Interviewer: The target is a bacterial anti-sigma factor antagonist.

Target sequence: MQVQESKKGTVLVVAPRGRLDASTAGEFQRRLSASIDGGETRILLDFSDLTNISSAGLRTLLAAAKRLQGRNGQFAICGLRENVASAFKRSGFHEIIKIFPDESAALASYI

Starting minibinder: MPSREERIRAVRRTNRYIRIFRRLRRRGFTRRIGRVYRILERLLERLERFARRDGLSPDEIFNQ

Backbone model:
């Protein structure tokens, strides 16, 4: 799974491409954990190129949210494609992690 | 086989704890949210095991 990272001010923007499922979730979780353990407390996931998410993928997001909550951090998602947004809505997962339509809207919330 | 019933119960329990999370977050109960995160992690792990065993896609687990 390809992952692009950039910093926008104090926010680490992480943009995975493809699928976040059982085959890719472990690597993604390790990447997020390393960033959080390294001191990143403001993380935005740009899912505009994410095509699919599984329960394993949702679990990795929950783990990151929990880890950031313990460090008084901020965690949000933006750019969900329709099928991924539908999975979040049906599960209610959007109540756990804030979701924005795009990067600009999400970054404004970190202020 | 009771596995289908167990999956349905796990989905319902997951949805219930997500609703509890929403209420706790809205009310600012940040310490209680920590326990809900742990419960949800275990429930999602169970749902992934059911999905692999039953051949279900991620969307199919939550789609009734």
């Amino acid at each position: 799974m390809q992952v692009q990272e950039s910093k926008k001010g104090t926010v680490l923007v992480v943009a995975p491409r493809g699928r976040l499922d059982a085959s890719t979730a472990g690597e993604f979780q390790r990447r997020l954990s390393a960033s959080i353990d390294g001191g990143e407390t403001r993380i935005l996931l740009d899912f505009s190129d994410l095509t699919n998410i599984s329960s394993a993928g949702l679990r990795t997001l929950l783990a990151a949210a929990k880890r950031l909550q313990g460090r008084n951090g901020q965690f949000a998602i933006c750019g969900l494609r329709e099928n991924v947004a539908s999975a979040f809505k049906r599960s209610g997962f959007h109540e756990i992690i804030k979701i924005f339509p795009d990067e600009s809207a999400a970054l404004a919330s970190y202020i | 086989m009771p596995s289908r019933e167990e999956r349905i119960r796990a989905v319902r329990r997951t949805n219930r704890y997500i609703r509890i999370f929403r209420r706790l977050r809205r009310r600012g109960f940040t310490r209680r949210i920590g326990r809900v995160y742990r419960i949800l992690e275990r429930l999602l792990e169970r749902l992934e095991r059911f999905a692999r065993r039953d051949g279900l896609s991620p969307d199919e687990i939550f789609n009734q």

Designer: Every structure and outcome here is a computational prediction, and none comes from an assay.

Interviewer: The first trial puts asparagine in place of the binder's Leu47, which only grazes the target's Ser55. What happens?

Designer: It scores below the parent sequence, and no reliable binding pose emerges. With so little target contact, the leucine may matter more for the binder's own fold.

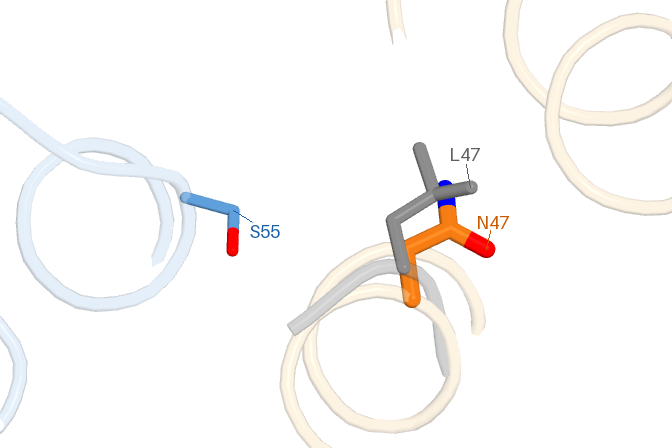
Asparagine in place of Leu47 near Ser55, with the old side chain gray, the new one orange and target residues blue. Each close-up shows one of several predicted models, with close polar atoms joined by dashes; the text follows the consensus of the predictions, so the two can differ.

Interviewer: What about leucine in place of Phe62, which rests against the target's Arg90 and Ser91?

Designer: Predicted binding is weaker, and the binder's placement is uncertain. Leucine is still hydrophobic, but may lack the broad face this surface needs.

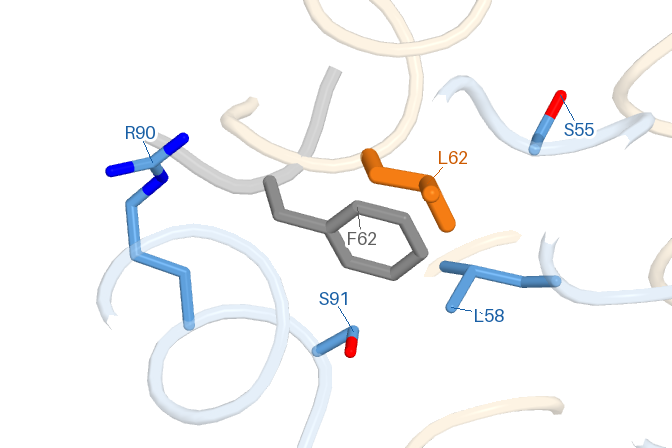
Leucine in place of Phe62, with target Ser55, Leu58, Arg90 and Ser91.

Interviewer: Leu44 nestles against the target's Leu58, Arg59 and Phe93. How does glutamate in its place fare?

Designer: It is a poorer predicted binder, with no dependable pose. Burying a charge beside leucine and phenylalanine is probably costly, even with an arginine nearby.

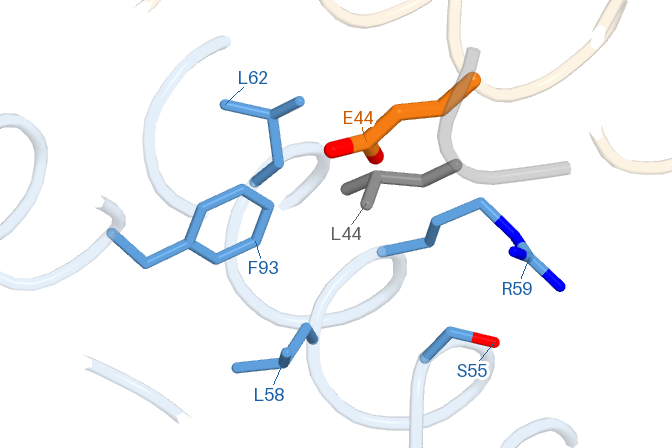
Glutamate in place of Leu44, with target Ser55, Leu58, Arg59, Leu62 and Phe93.

Interviewer: And glutamine in place of Phe62, the ring against the target's Arg90 and Ser91?

Designer: That underperforms in silico and leaves the complex ill defined. A flexible amide is presumably no substitute for an aromatic ring.

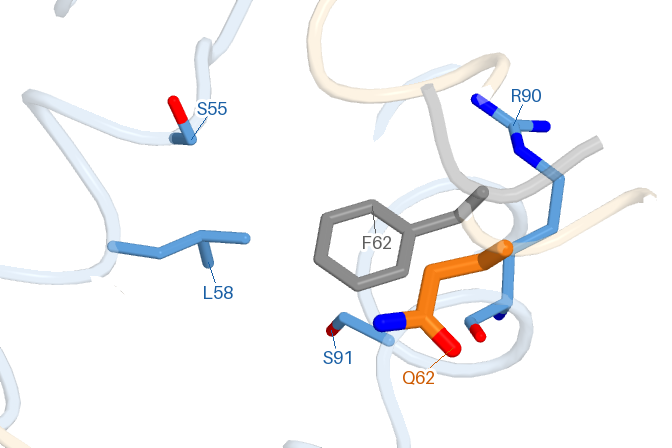
Glutamine in place of Phe62, with target Ser55, Leu58, Arg90 and Ser91.

Interviewer: Suppose alanine goes in place of Leu44, beside the target's Leu58, Arg59 and Phe93.

Designer: It scores below the parent sequence, again without a trustworthy pose. A methyl group likely leaves this hydrophobic site underfilled.

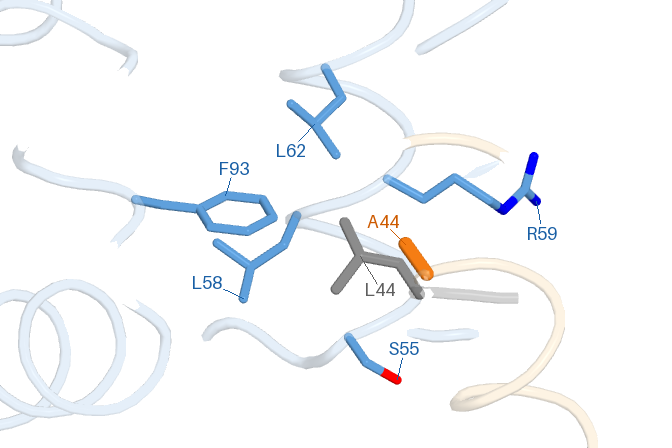
Alanine in place of Leu44, with target Ser55, Leu58, Arg59, Leu62 and Phe93.

Interviewer: Glu41 touches the target's Leu62 and forms a salt bridge with its Lys66. What does methionine in its place do?

Designer: It is predicted to bind far more tightly and becomes the parent sequence. Met41 lies across the target's Arg59, Leu62 and Ala63, and the binder's Leu44 also reaches that leucine. Covering this largely nonpolar stretch of helix seems to be worth more than the salt bridge.

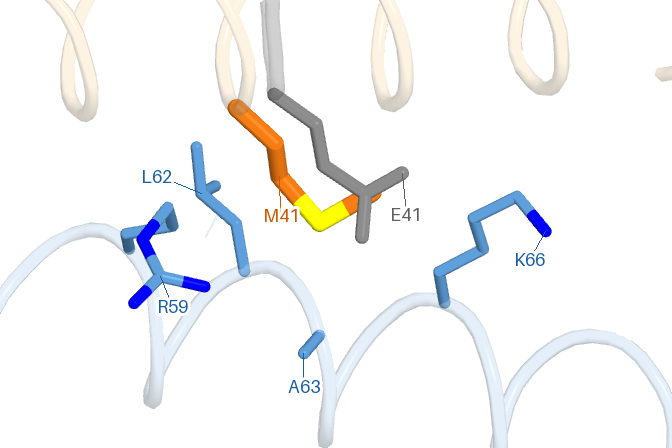
Methionine in place of Glu41, with target Arg59, Leu62, Ala63 and Lys66.

Interviewer: What of asparagine in place of Asp59, which has a salt bridge to the target's Arg90?

Designer: Predicted binding is stronger, so the mutation is carried forward. Asn59 meets the target's Asn83, the pose shifts, and the binder's Arg19 pairs with the target's Glu95. A neutral amide may be easier to bury, though the shift makes the cause hard to isolate.

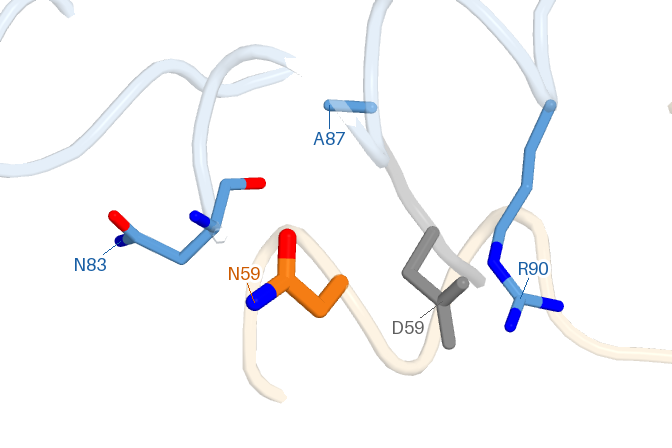
Asparagine in place of Asp59, with target Asn83, Ala87 and Arg90.

Interviewer: Pro58 sits against the target's Ser54. How does methionine in its place compare?

Designer: It scores about level, and the parent sequence stays. Met58 extends to the target's Ser55, Leu58 and Ala87, but the binder's Phe62 loses touch with that leucine and the Arg19 salt bridge goes. Gains and losses may cancel.

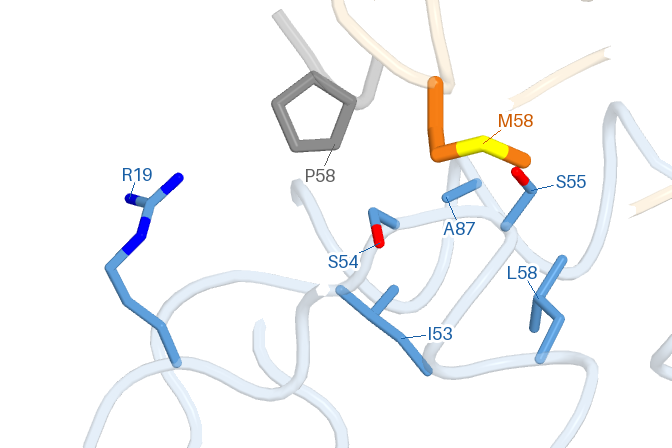
Methionine in place of Pro58, with target Arg19, Ile53, Ser54, Ser55, Leu58 and Ala87.

Interviewer: Take asparagine in place of Arg22 with tyrosine in place of Arg25. Both arginines touch the target's Ile96. Arg22 also pairs with Glu95, while Arg25 meets Gln69 and hydrogen-bonds to the Ile96 backbone.

Designer: The pair is a much poorer predicted binder. Asn22 keeps its neighbors without the salt bridge, Tyr25 turns to the target's Ala65 and Gln69, and Leu44 loses the target's Phe93. Giving up the charge pairing at Glu95 may hurt, but neither mutation can be blamed alone.

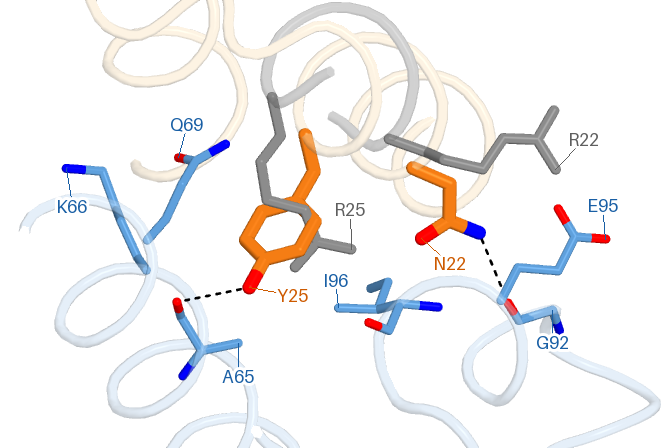
Tyrosine in place of Arg25 and asparagine in place of Arg22, with target Ala65, Lys66, Gln69, Gly92, Glu95 and Ile96.

Interviewer: Tyr37 covers the target's Leu62, Ala63 and Lys66, and Arg52 brushes its Ala22. What about methionine in place of Tyr37 with glutamate in place of Arg52?

Designer: Together they underperform in silico. Met37 touches the target's Leu62, Ala65 and Lys66, while Glu52 finds no lasting partner. Either the lost ring or the reversed charge could be responsible.

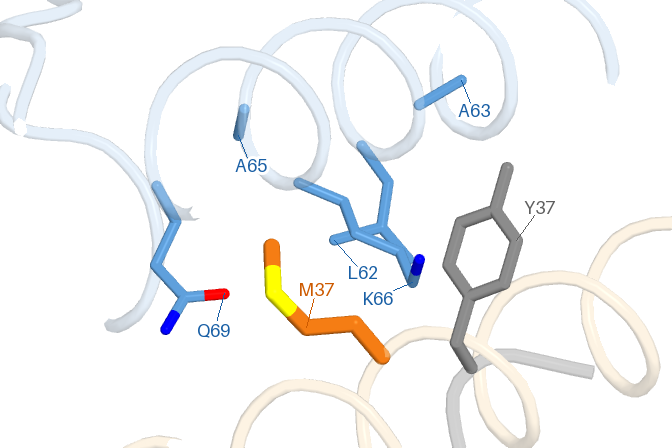
Methionine in place of Tyr37, with target Leu62, Ala63, Ala65, Lys66 and Gln69.

Interviewer: And lysine in place of Arg25, which touches the target's Gln69 and Ile96 and hydrogen-bonds to the latter's backbone?

Designer: It is predicted to bind more weakly. Lys25 only skims the target's Ile96, and the hydrogen bond is gone. Charge alone seems insufficient, so arginine's reach and guanidinium group probably matter.

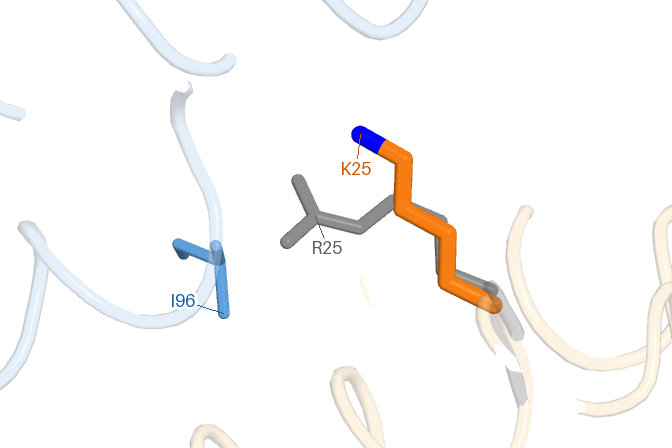
Lysine in place of Arg25 near target Ile96, with the old binder laid onto the new pose.

Interviewer: Now asparagine in place of Arg22 comes with phenylalanine in place of Glu48. Arg22 contacts the target's Glu95 and Ile96. Glu48 touches its Ala22 and Ala56, and hydrogen-bonds to Ser54 and the backbone of Ser55 and Ala56.

Designer: Predicted binding is far weaker, with no credible pose. Glutamate seems suited to capping the exposed backbone amides at the start of that target helix, which phenylalanine cannot do. But the Arg22 salt bridge is removed too, so the blame is unresolved.

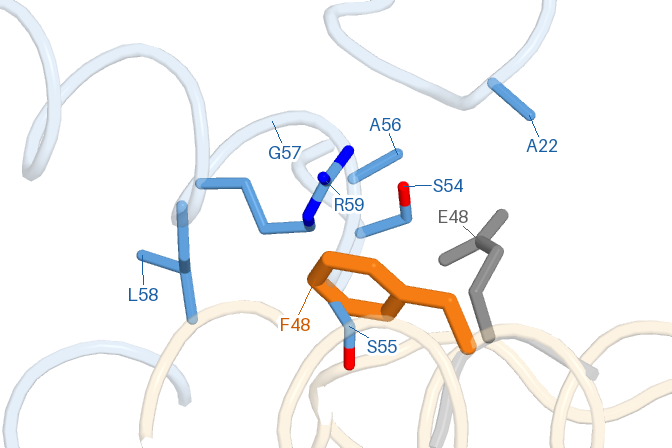
Phenylalanine in place of Glu48, laid onto the earlier design's pose, with target Ala22 and Ser54 through Arg59.

Interviewer: How about phenylalanine in place of Leu44, against the target's Leu58, Arg59 and Phe93?

Designer: It scores far below the parent sequence. The ring meets the target's Arg59, Leu62 and Phe93 but loses Leu58, and the binder's Ile18 slips off Phe93. Given the alanine and glutamate results, the site appears to need a hydrophobe of leucine's size.

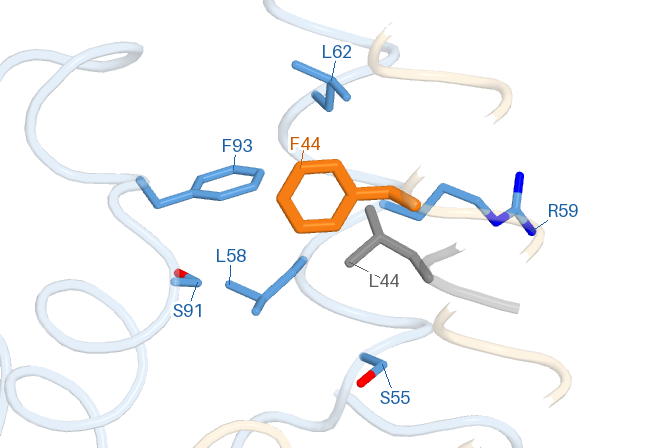
Phenylalanine in place of Leu44, with target Ser55, Leu58, Arg59, Leu62, Ser91 and Phe93.

Interviewer: And phenylalanine in place of Leu47, just within reach of the target's Ser55?

Designer: That is a much poorer predicted binder. Phe47 still hardly meets the serine, and the contacts don't explain the drop. As with asparagine, the binder's own packing may suffer.

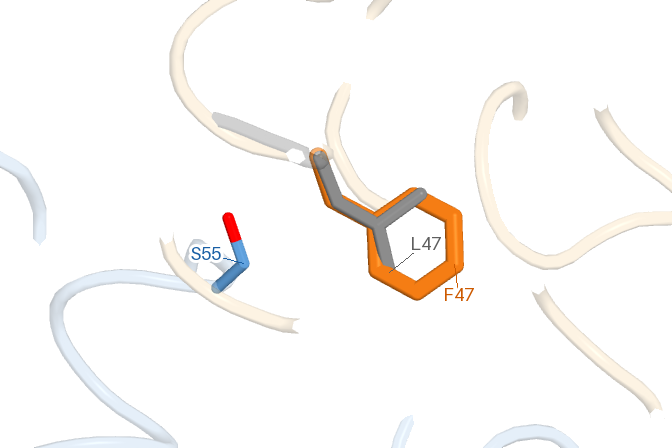
Phenylalanine in place of Leu47, with target Ser55.

Interviewer: What does isoleucine do in place of Pro58, next to the target's Ser54?

Designer: It outperforms the parent sequence in silico and replaces it. Ile58 keeps the target's Ser54 and adds Leu58 and Ala87. Methionine reached those too, so the advantage may lie in a compact, less flexible shape.

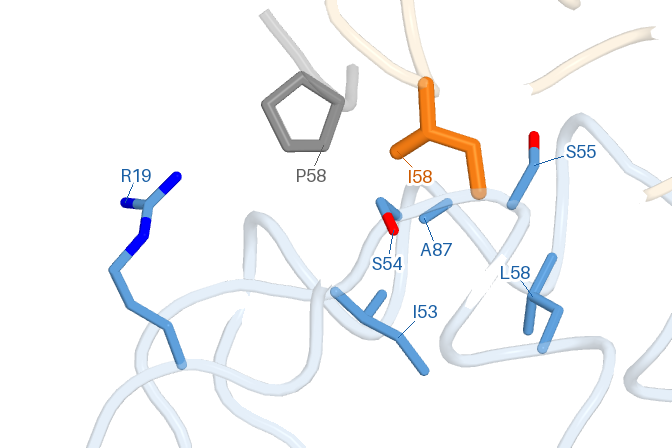
Isoleucine in place of Pro58, with target Arg19, Ile53, Ser54, Ser55, Leu58 and Ala87.

Interviewer: On this background, what about leucine in place of Phe62, which still rests on the target's Arg90 and Ser91?

Designer: It is predicted to bind much more weakly. Leu62 on the binder settles among the target's Leu58, Ala87, Phe88, Ser91 and Phe93, but both it and Asn59 lose Arg90. Having more neighbors apparently does not make up for losing a ring against that arginine.

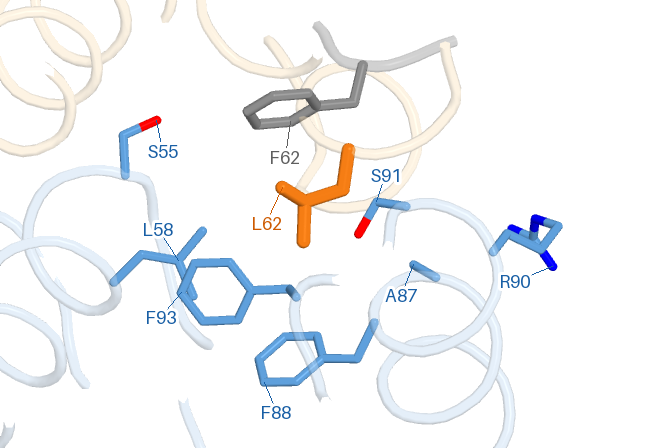
Leucine in place of Phe62, with target Ser55, Leu58, Ala87, Phe88, Arg90, Ser91 and Phe93.

Interviewer: Consider histidine in place of Asn15 with alanine in place of Gly34. Asn15 grazes the target's Ser91, and Gly34 its Lys66 and Gln69.

Designer: The pair scores above the parent sequence and is kept. His15 hydrogen-bonds to the backbone of the target's Arg90 and Ser91. Ala34 stays at the margin, though it may steady its helix. Either or both could account for the gain.

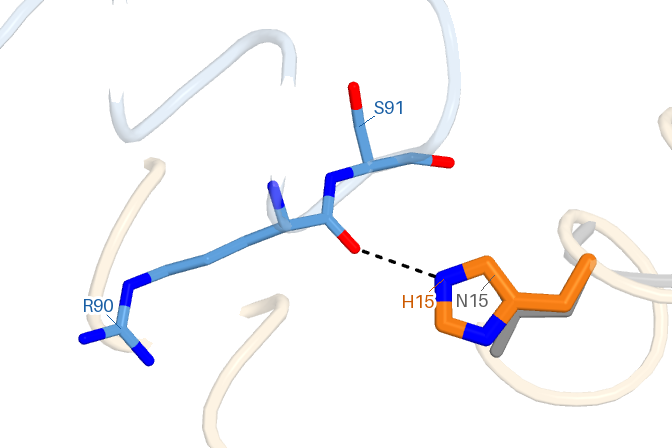
Histidine in place of Asn15, with target Arg90 and Ser91.

Interviewer: Which design is best overall?

Designer: The one carrying His15, Ala34, Met41, Ile58 and Asn59. It is a far better predicted binder than the start, with a confidently modelled interface.

Final sequence: MPSREERIRAVRRTHRYIRIFRRLRRRGFTRRIARVYRILMRLLERLERFARRDGLSINEIFNQ

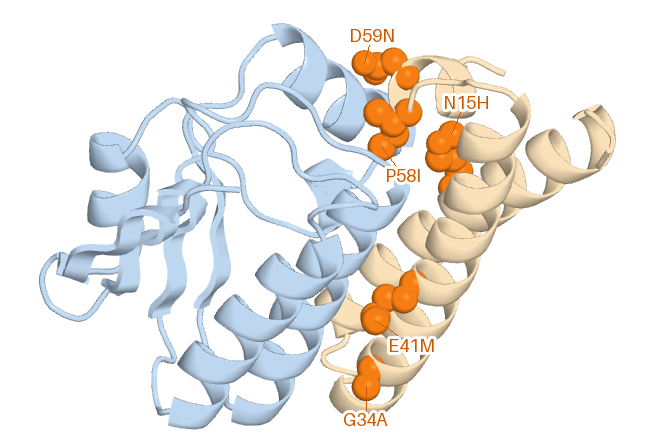
The final complex, with the target pale blue, the binder pale orange and side chains that differ from the start as orange spheres.

Interviewer: So what does this target want from a binder?

Designer: The predictions favor a closely fitted hydrophobic center: methionine at binder position 41 over the target's Leu62, leucine at 44 against its Leu58 and Phe93, and isoleucine at 58 near its Ala87. They also prefer phenylalanine at 62 and neutral asparagine at 59 beside the target's Arg90, and leucine at 47 despite its slight contact.

Around the edge, they favor the binder's Arg25 reaching the target backbone. Its His15, Arg22, Ala34, Tyr37 and Glu48 also look worth keeping, though they changed only in paired mutations. The predictions argue against a charged, tiny or bulky side chain at 44, against losing the ring at 62, and against keeping a salt bridge at 41 where nonpolar packing is available.